User: An isoleucine sits on a helix at this site on the Stress responsive A/B Barrel Domain from Eubacteriales. How does this antibody Fv meet it?

Target: MVRHVIIWDLKEGLTDRESVKAEIKQKLEALAGVVPGLAEIHVYTDLLDSSKGDLMLDSLFESREALAGYQIHPEHLKAAEVVRGAASHRSCADIEI

Starting Fv: VH: QVQLVQSGAEVKKPGASVKVSCKASGYTITNSIINWVRQAPGQGLEWMGWIFSGWDEKDYAQKVQGRVTMTADTSTSTAYMDLRSLRSDDTAVYYCARLGYYEKSIVIDVWGQGTTVTVSS VL: DIVMTQTPLSLSVTPGQPASISCKSSQSVKNSYGTNLLYWYLQKPGQPPQLLIYEASKRFSGVPDRFSGSGSGTDFTLKISRVEAEDVGIYYCMQLRHGPLTFGQGTKVEIK

Structure prediction before any mutation:
Amino acid sequence: MVRHVIIWDLKEGLTDRESVKAEIKQKLEALAGVVPGLAEIHVYTDLLDSSKGDLMLDSLFESREALAGYQIHPEHLKAAEVVRGAASHRSCADIEI
Amino acid sequence: QVQLVQSGAEVKKPGASVKVSCKASGYTITNSIINWVRQAPGQGLEWMGWIFSGWDEKDYAQKVQGRVTMTADTSTSTAYMDLRSLRSDDTAVYYCARLGYYEKSIVIDVWGQGTTVTVSS
Amino acid sequence: DIVMTQTPLSLSVTPGQPASISCKSSQSVKNSYGTNLLYWYLQKPGQPPQLLIYEASKRFSGVPDRFSGSGSGTDFTLKISRVEAEDVGIYYCMQLRHGPLTFGQGTKVEIK
């Protein structure tokens, strides 16, 4: 199985940061049961002050191929458009477990 | 229509480098994975690697690891494959090919026309 | 790496007659949803490969119904019910279940 973790920084000067975070969470978590091979997906929007980042994705895939399919899945691409408009930085960690 | 149009044929000497371009039209290049596949004269198809330009993620075939770099320029909708330290057994037709969704299924559906690279002394 | 083995490697067919190509994978190409990530391509002379069949048995857009795919897990077959002159070329199976993606050796189909 593959764990896929993303931390995003949001752009300075976003006018409605809480609404943007809520939209990203809703669109990504809605992929549960839709994307083949996606076993778990959680988006955390209320990170502790010790965090370096604004949002965290924690997801689990059955294989590397399932993760690749997720990246280009039409519903994920819709969520990715919102993220690209709002995020200034993306860090990614993928581990096989 | 979705198309992948590749750069023209190249003739190189051993030890040189080649950079093949693959321009995408009719869709947003960040919505797909571009595979690179080559075919030596009279031989079958050999996967070289892929790039997802949406997050600049890539993976390379073990045989070419360390000699290949795959990049994309999203502003021009163009993917690139740069192969270095060329050898005569790198002589092949090089294809780019799109991995995307068709009818809720993952497929490689669109191929570039191919770029012939000849490596000879 | 998953090895894809095609038989025969060459096939000479009288026009209008059926043709059958076998593809065997060294491991199952079925995912946890029961989907066979197995594909068939035709490479006509001087052209790039073109997709014929996806998910072992589904015809891609514009592919004539004389092409059909079947099989599951490790054993797959492409059938052409009536071979036409435009079907000449090299047929490849390909799998997307396991990294790296791999192709069969190809089956050359000619008209006699």

Advisor: That is target I72, touched by VH I33, F52, L99 and Y101, while VL faces the target's acidic E62 and E65. The interfaces here are computer models, and every binding effect is predicted from them rather than measured. Numbering runs sequentially along each chain. Binder residues are marked VH or VL; all others are the target's. Each variant is compared with the parent sequence, the best design up to that point.

User: True or false: L to V at position 99 of VH makes binding less tight.

Advisor: True, it is predicted to bind less tightly. In CDR-H3, the leucine rests against I72. Valine is shorter and may not reach, but the variant has no reliable modelled pose to confirm that.

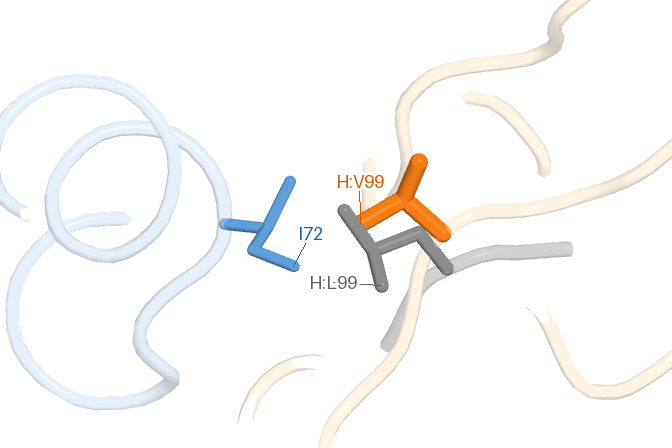
L to V at VH position 99 beside I72, with the old side chain gray, the new one orange and target residues blue. Only one of the repeated predictions is pictured each time, with dashes for its possible hydrogen bonds; the text goes by what most predictions agree on, which may be fewer bonds.

User: Is S to H at position 32 of VL likely to make the binder stickier?

Advisor: No, less sticky is the prediction. This CDR-L1 serine hydrogen-bonds to E62. With histidine the complex cannot be placed confidently, so the cause stays open.

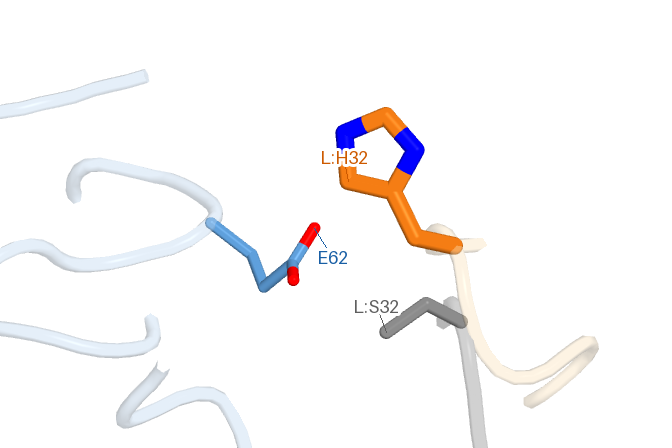
S to H at VL position 32, beside target E62.

User: Is it true that Y to R at position 33 of VL leaves binding unaffected?

Advisor: No, predicted binding rises, and this becomes the parent sequence. The CDR-L1 tyrosine lies against P36 and hydrogen-bonds to the G37 backbone. Arginine touches G37 and forms salt bridges with E62 and E65, so positive charge appears to suit this acidic patch. VL N31 also gains a hydrogen bond and VL R97 a salt bridge to E65, while VH Y101 loses its bond to the G69 backbone.

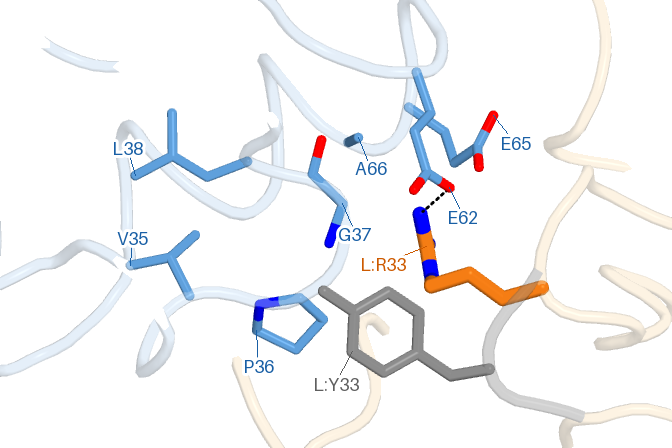
Y to R at VL position 33, with target P36, G37, E62 and E65.

User: For I to L at position 33 of VH, which way does binding move?

Advisor: Sharply downward, as computed. The CDR-H1 isoleucine nestles against A68 and I72, whereas leucine yields no trustworthy pose. The two differ only in branching, which suggests that shape matters here beyond hydrophobicity.

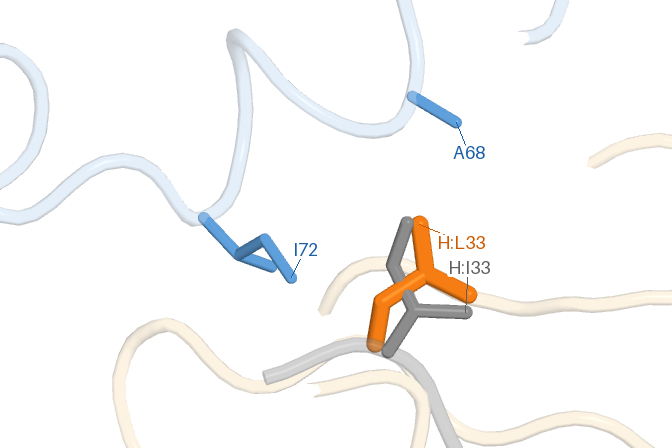
I to L at VH position 33, with target A68 and I72.

User: Any binding penalty from G to L at position 99 of VL?

Advisor: None; it is a large predicted bonus, and the change is carried forward. In the parent sequence this CDR-L3 glycine has no stable contact. Leucine leans on R64, plausibly covering the nonpolar stretch of that side chain. VH W50 also meets A68, although VH I106 and VL R97 lose their contacts with E65.

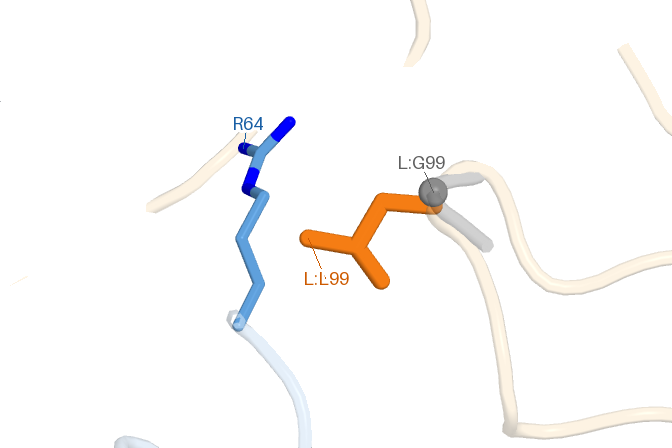
G to L at VL position 99, beside target R64.

User: Should R to D at position 33 of VL count as a gain-of-binding change?

Advisor: No, it loses a great deal of predicted binding, so arginine stays. Arginine touches P36 and G37 and pairs with E62 and E65; aspartate only grazes P36. Losing both salt bridges and placing an acid near two others probably explains the drop. VH W55 also parts from A80 and V83, and VL L37 from E65.

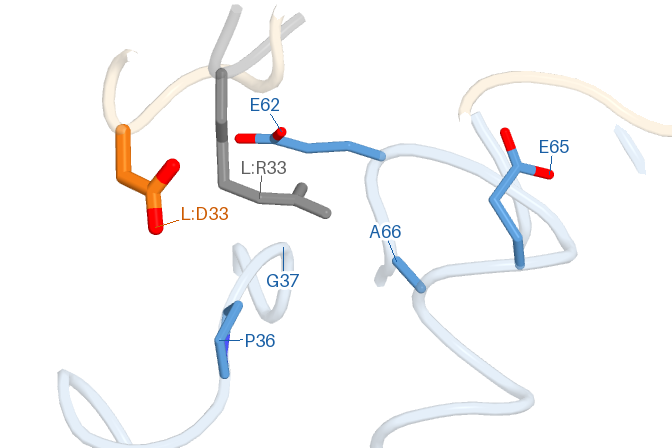
R to D at VL position 33, with target P36, G37, E62 and E65.

User: True or false: L to E at position 99 of VH gives looser binding than the parent sequence.

Advisor: True, modelled binding is looser. Leucine sits against I72, which glutamate scarcely reaches, and a charged group is presumably a poor partner for that hydrocarbon. VH W50 loses A68 too, and new contacts from VH F52 to L77 and VH W55 to H76 do not compensate.

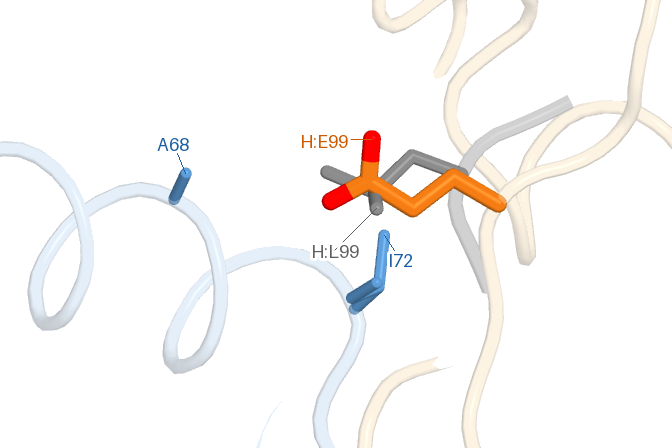
L to E at VH position 99, with target A68 and I72.

User: Is G to V at position 100 of VH likely to make the binder stickier?

Advisor: Yes, it is predicted to be stickier, and valine joins the parent sequence. Both residues merely brush I72, and VH E57 now lies near the like-charged D94, so the contacts do not explain the gain. Valine might stiffen CDR-H3, but that is conjecture.

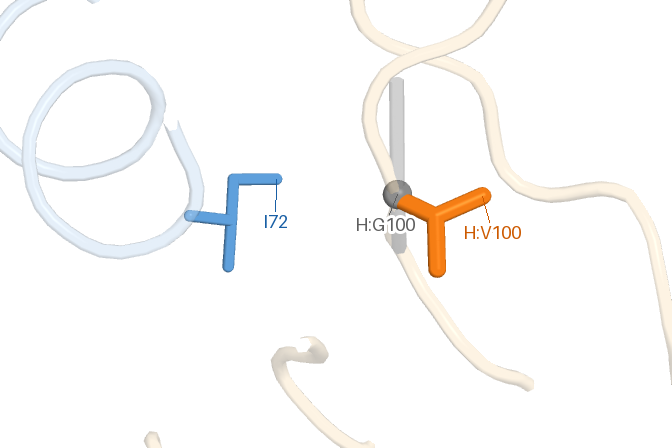
G to V at VH position 100, beside target I72.

User: Would N to D at position 31 of VL leave binding unaffected?

Advisor: No, binding is expected to drop. The CDR-L1 asparagine hydrogen-bonds to E65, while aspartate holds no lasting contact. VL R33 also loses G37 and both salt bridges. An added negative charge facing the acidic patch seems to unsettle the neighboring contacts as well as its own.

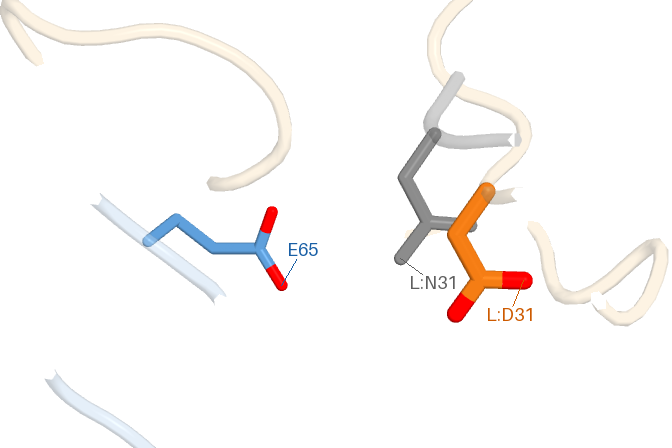
N to D at VL position 31, beside target E65.

User: For E to T at position 57 of VH, what is the direction of any change in binding?

Advisor: Downward: predicted binding deteriorates. This CDR-H2 glutamate hydrogen-bonds to Q71, lies against R90 and C92, and forms a salt bridge with R90, apparently outweighing its closeness to D94. Threonine just skims R90. Across the interface, VL N31 loses E65, and VL R33 loses G37 and E62.

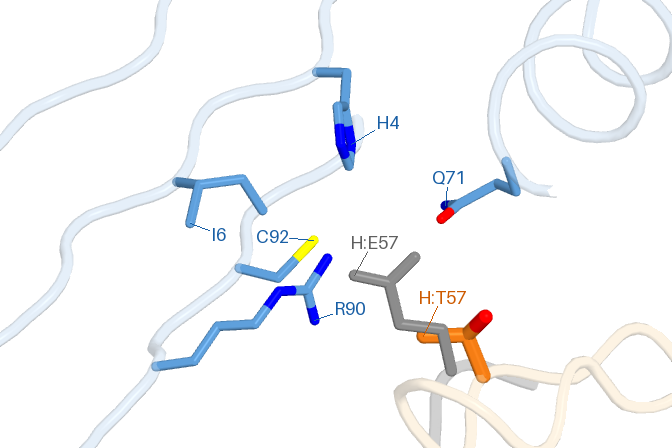
E to T at VH position 57, with target Q71, R90 and C92.

User: Any penalty from E to I at position 57 of VH?

Advisor: Yes, a large computed penalty. Isoleucine touches Q71 but can supply neither the hydrogen bond nor the salt bridge. The same VL contacts disappear as with threonine, despite new ones such as VL L99 with E65. A nonpolar group among polar partners may account for the steeper fall.

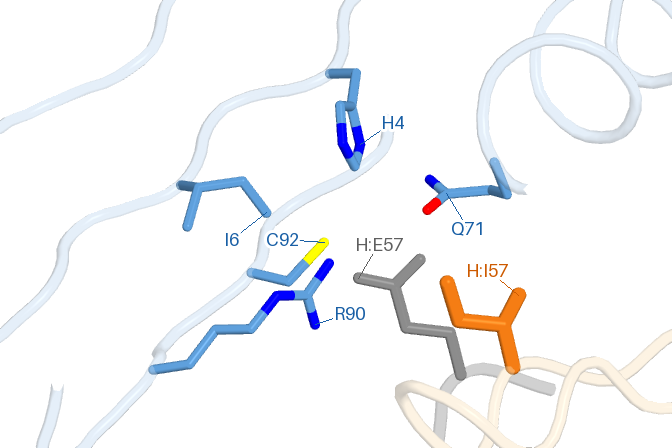
E to I at VH position 57, with target Q71, R90 and C92.

User: Is E to S at position 57 of VH a gain-of-binding change?

Advisor: No, it is predicted to lose binding. Serine makes no consistent target contact, and those same VL contacts go again, though VL R97 gains a salt bridge with E62. All three replacements suggest that this position needs glutamate's reach and charge.

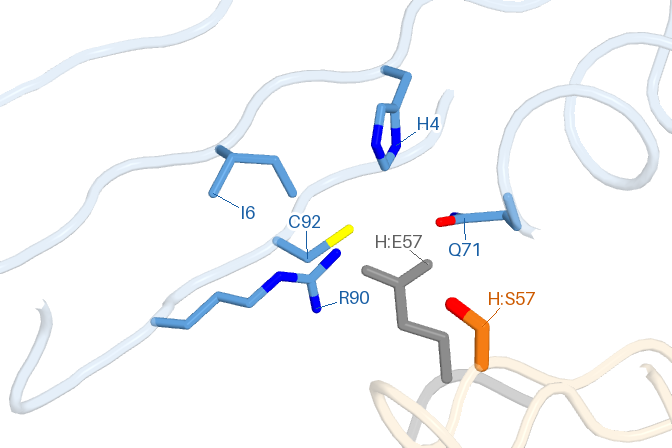
E to S at VH position 57, with target Q71, R90 and C92.

User: True or false: D to Q at position 59 of VH weakens binding.

Advisor: False; predicted binding is roughly equal, and the parent sequence stands. The CDR-H2 aspartate's salt bridge with R64 becomes a hydrogen bond, and VH W55 gains one to Q71. A neutral partner seems to serve R64 about as well.

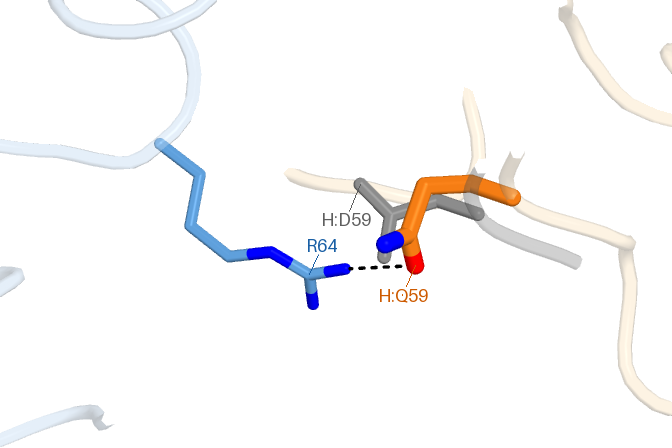
D to Q at VH position 59, beside target R64.

User: Is L to V at position 99 of VL likely to make the binder stickier?

Advisor: No, it is modelled as about unchanged, so leucine remains. Both side chains rest on R64, suggesting that the smaller hydrophobic group covers enough of it.

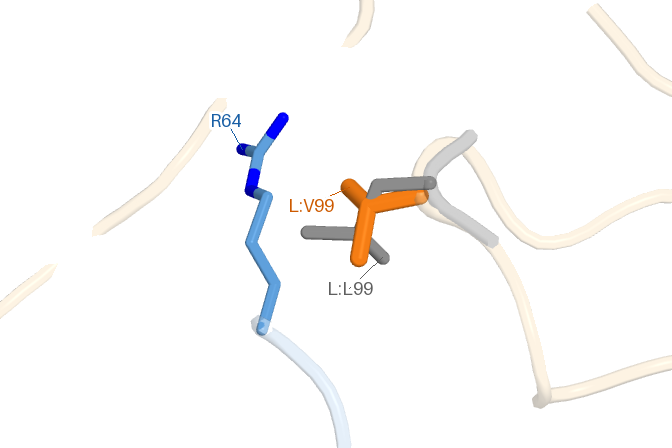
L to V at VL position 99, beside target R64.

User: Is it true that F to Y at position 52 of VH leaves binding unaffected?

Advisor: Yes, essentially unaffected in the prediction, and phenylalanine is kept. Either CDR-H2 ring lies against Q71 and I72. Tyrosine adds a hydrogen bond to the Q71 backbone, which may only repay the cost of taking its hydroxyl out of water.

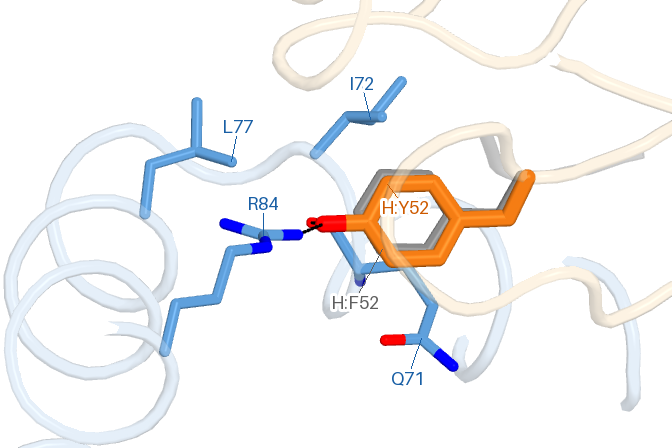
F to Y at VH position 52, with target Q71, I72, L77 and R84.

User: For D to Y at position 59 of VH, which way does binding go?

Advisor: Neither way appreciably, as computed, so aspartate stays. Tyrosine trades the salt bridge for packing against R64. As with glutamine, the negative charge looks dispensable when another contact replaces it.

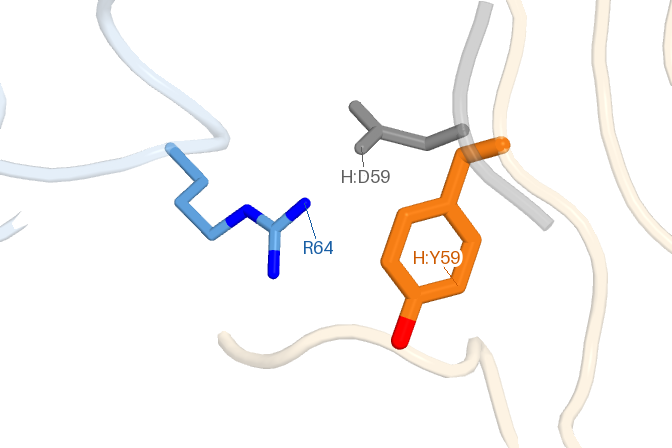
D to Y at VH position 59, beside target R64.

User: Any binding penalty from S to I at position 32 of VL?

Advisor: None predicted, and no bonus either, so serine remains. Isoleucine presses against E62 instead of hydrogen-bonding to it, while VL R33 loses G37 and its salt bridge with E65. The serine's bond thus seems replaceable, and losing it is unlikely to explain the histidine result alone.

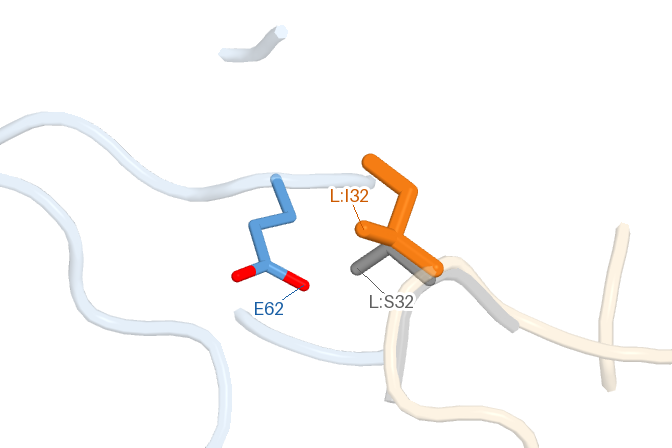
S to I at VL position 32, beside target E62.

User: Which design comes out best overall?

Advisor: The one combining Y to R at position 33 of VL, G to L at position 99 of VL, and G to V at position 100 of VH. It is predicted to bind far better than the start, with a confidently modelled interface.

Its sequence: VH: QVQLVQSGAEVKKPGASVKVSCKASGYTITNSIINWVRQAPGQGLEWMGWIFSGWDEKDYAQKVQGRVTMTADTSTSTAYMDLRSLRSDDTAVYYCARLVYYEKSIVIDVWGQGTTVTVSS VL: DIVMTQTPLSLSVTPGQPASISCKSSQSVKNSRGTNLLYWYLQKPGQPPQLLIYEASKRFSGVPDRFSGSGSGTDFTLKISRVEAEDVGIYYCMQLRHLPLTFGQGTKVEIK

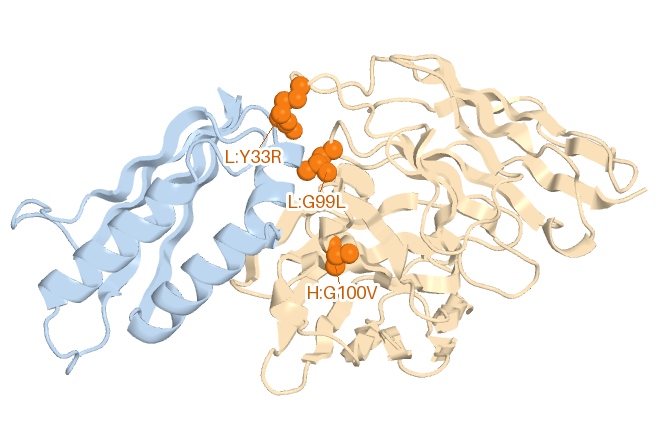
The whole final complex, target pale blue and binder pale orange, with side chains that differ from the start as orange spheres.

User: What does this target want from a binder?

Advisor: The predictions favor a closely fitted hydrophobic collar around I72: isoleucine at VH 33, leucine at VH 99, and phenylalanine or tyrosine at VH 52. Valine beats glycine at VH 100, for unclear reasons. VH W50, W55, Y101 and I106 add modelled packing, though no variant tests them.

They also favor complementary polar groups: arginine at VL 33 for E62 and E65, asparagine at VL 31 for E65, and glutamate at VH 57 for R90 and Q71. R64 suits leucine or valine at VL 99 and accepts aspartate, glutamine or tyrosine at VH 59. VL 32 can be serine or isoleucine.

They disfavor aspartate at VL 31 or 33, histidine at VL 32, and glycine at VL 99. In VH, they argue against threonine, serine or especially isoleucine at 57, leucine at 33, and valine or glutamate at 99.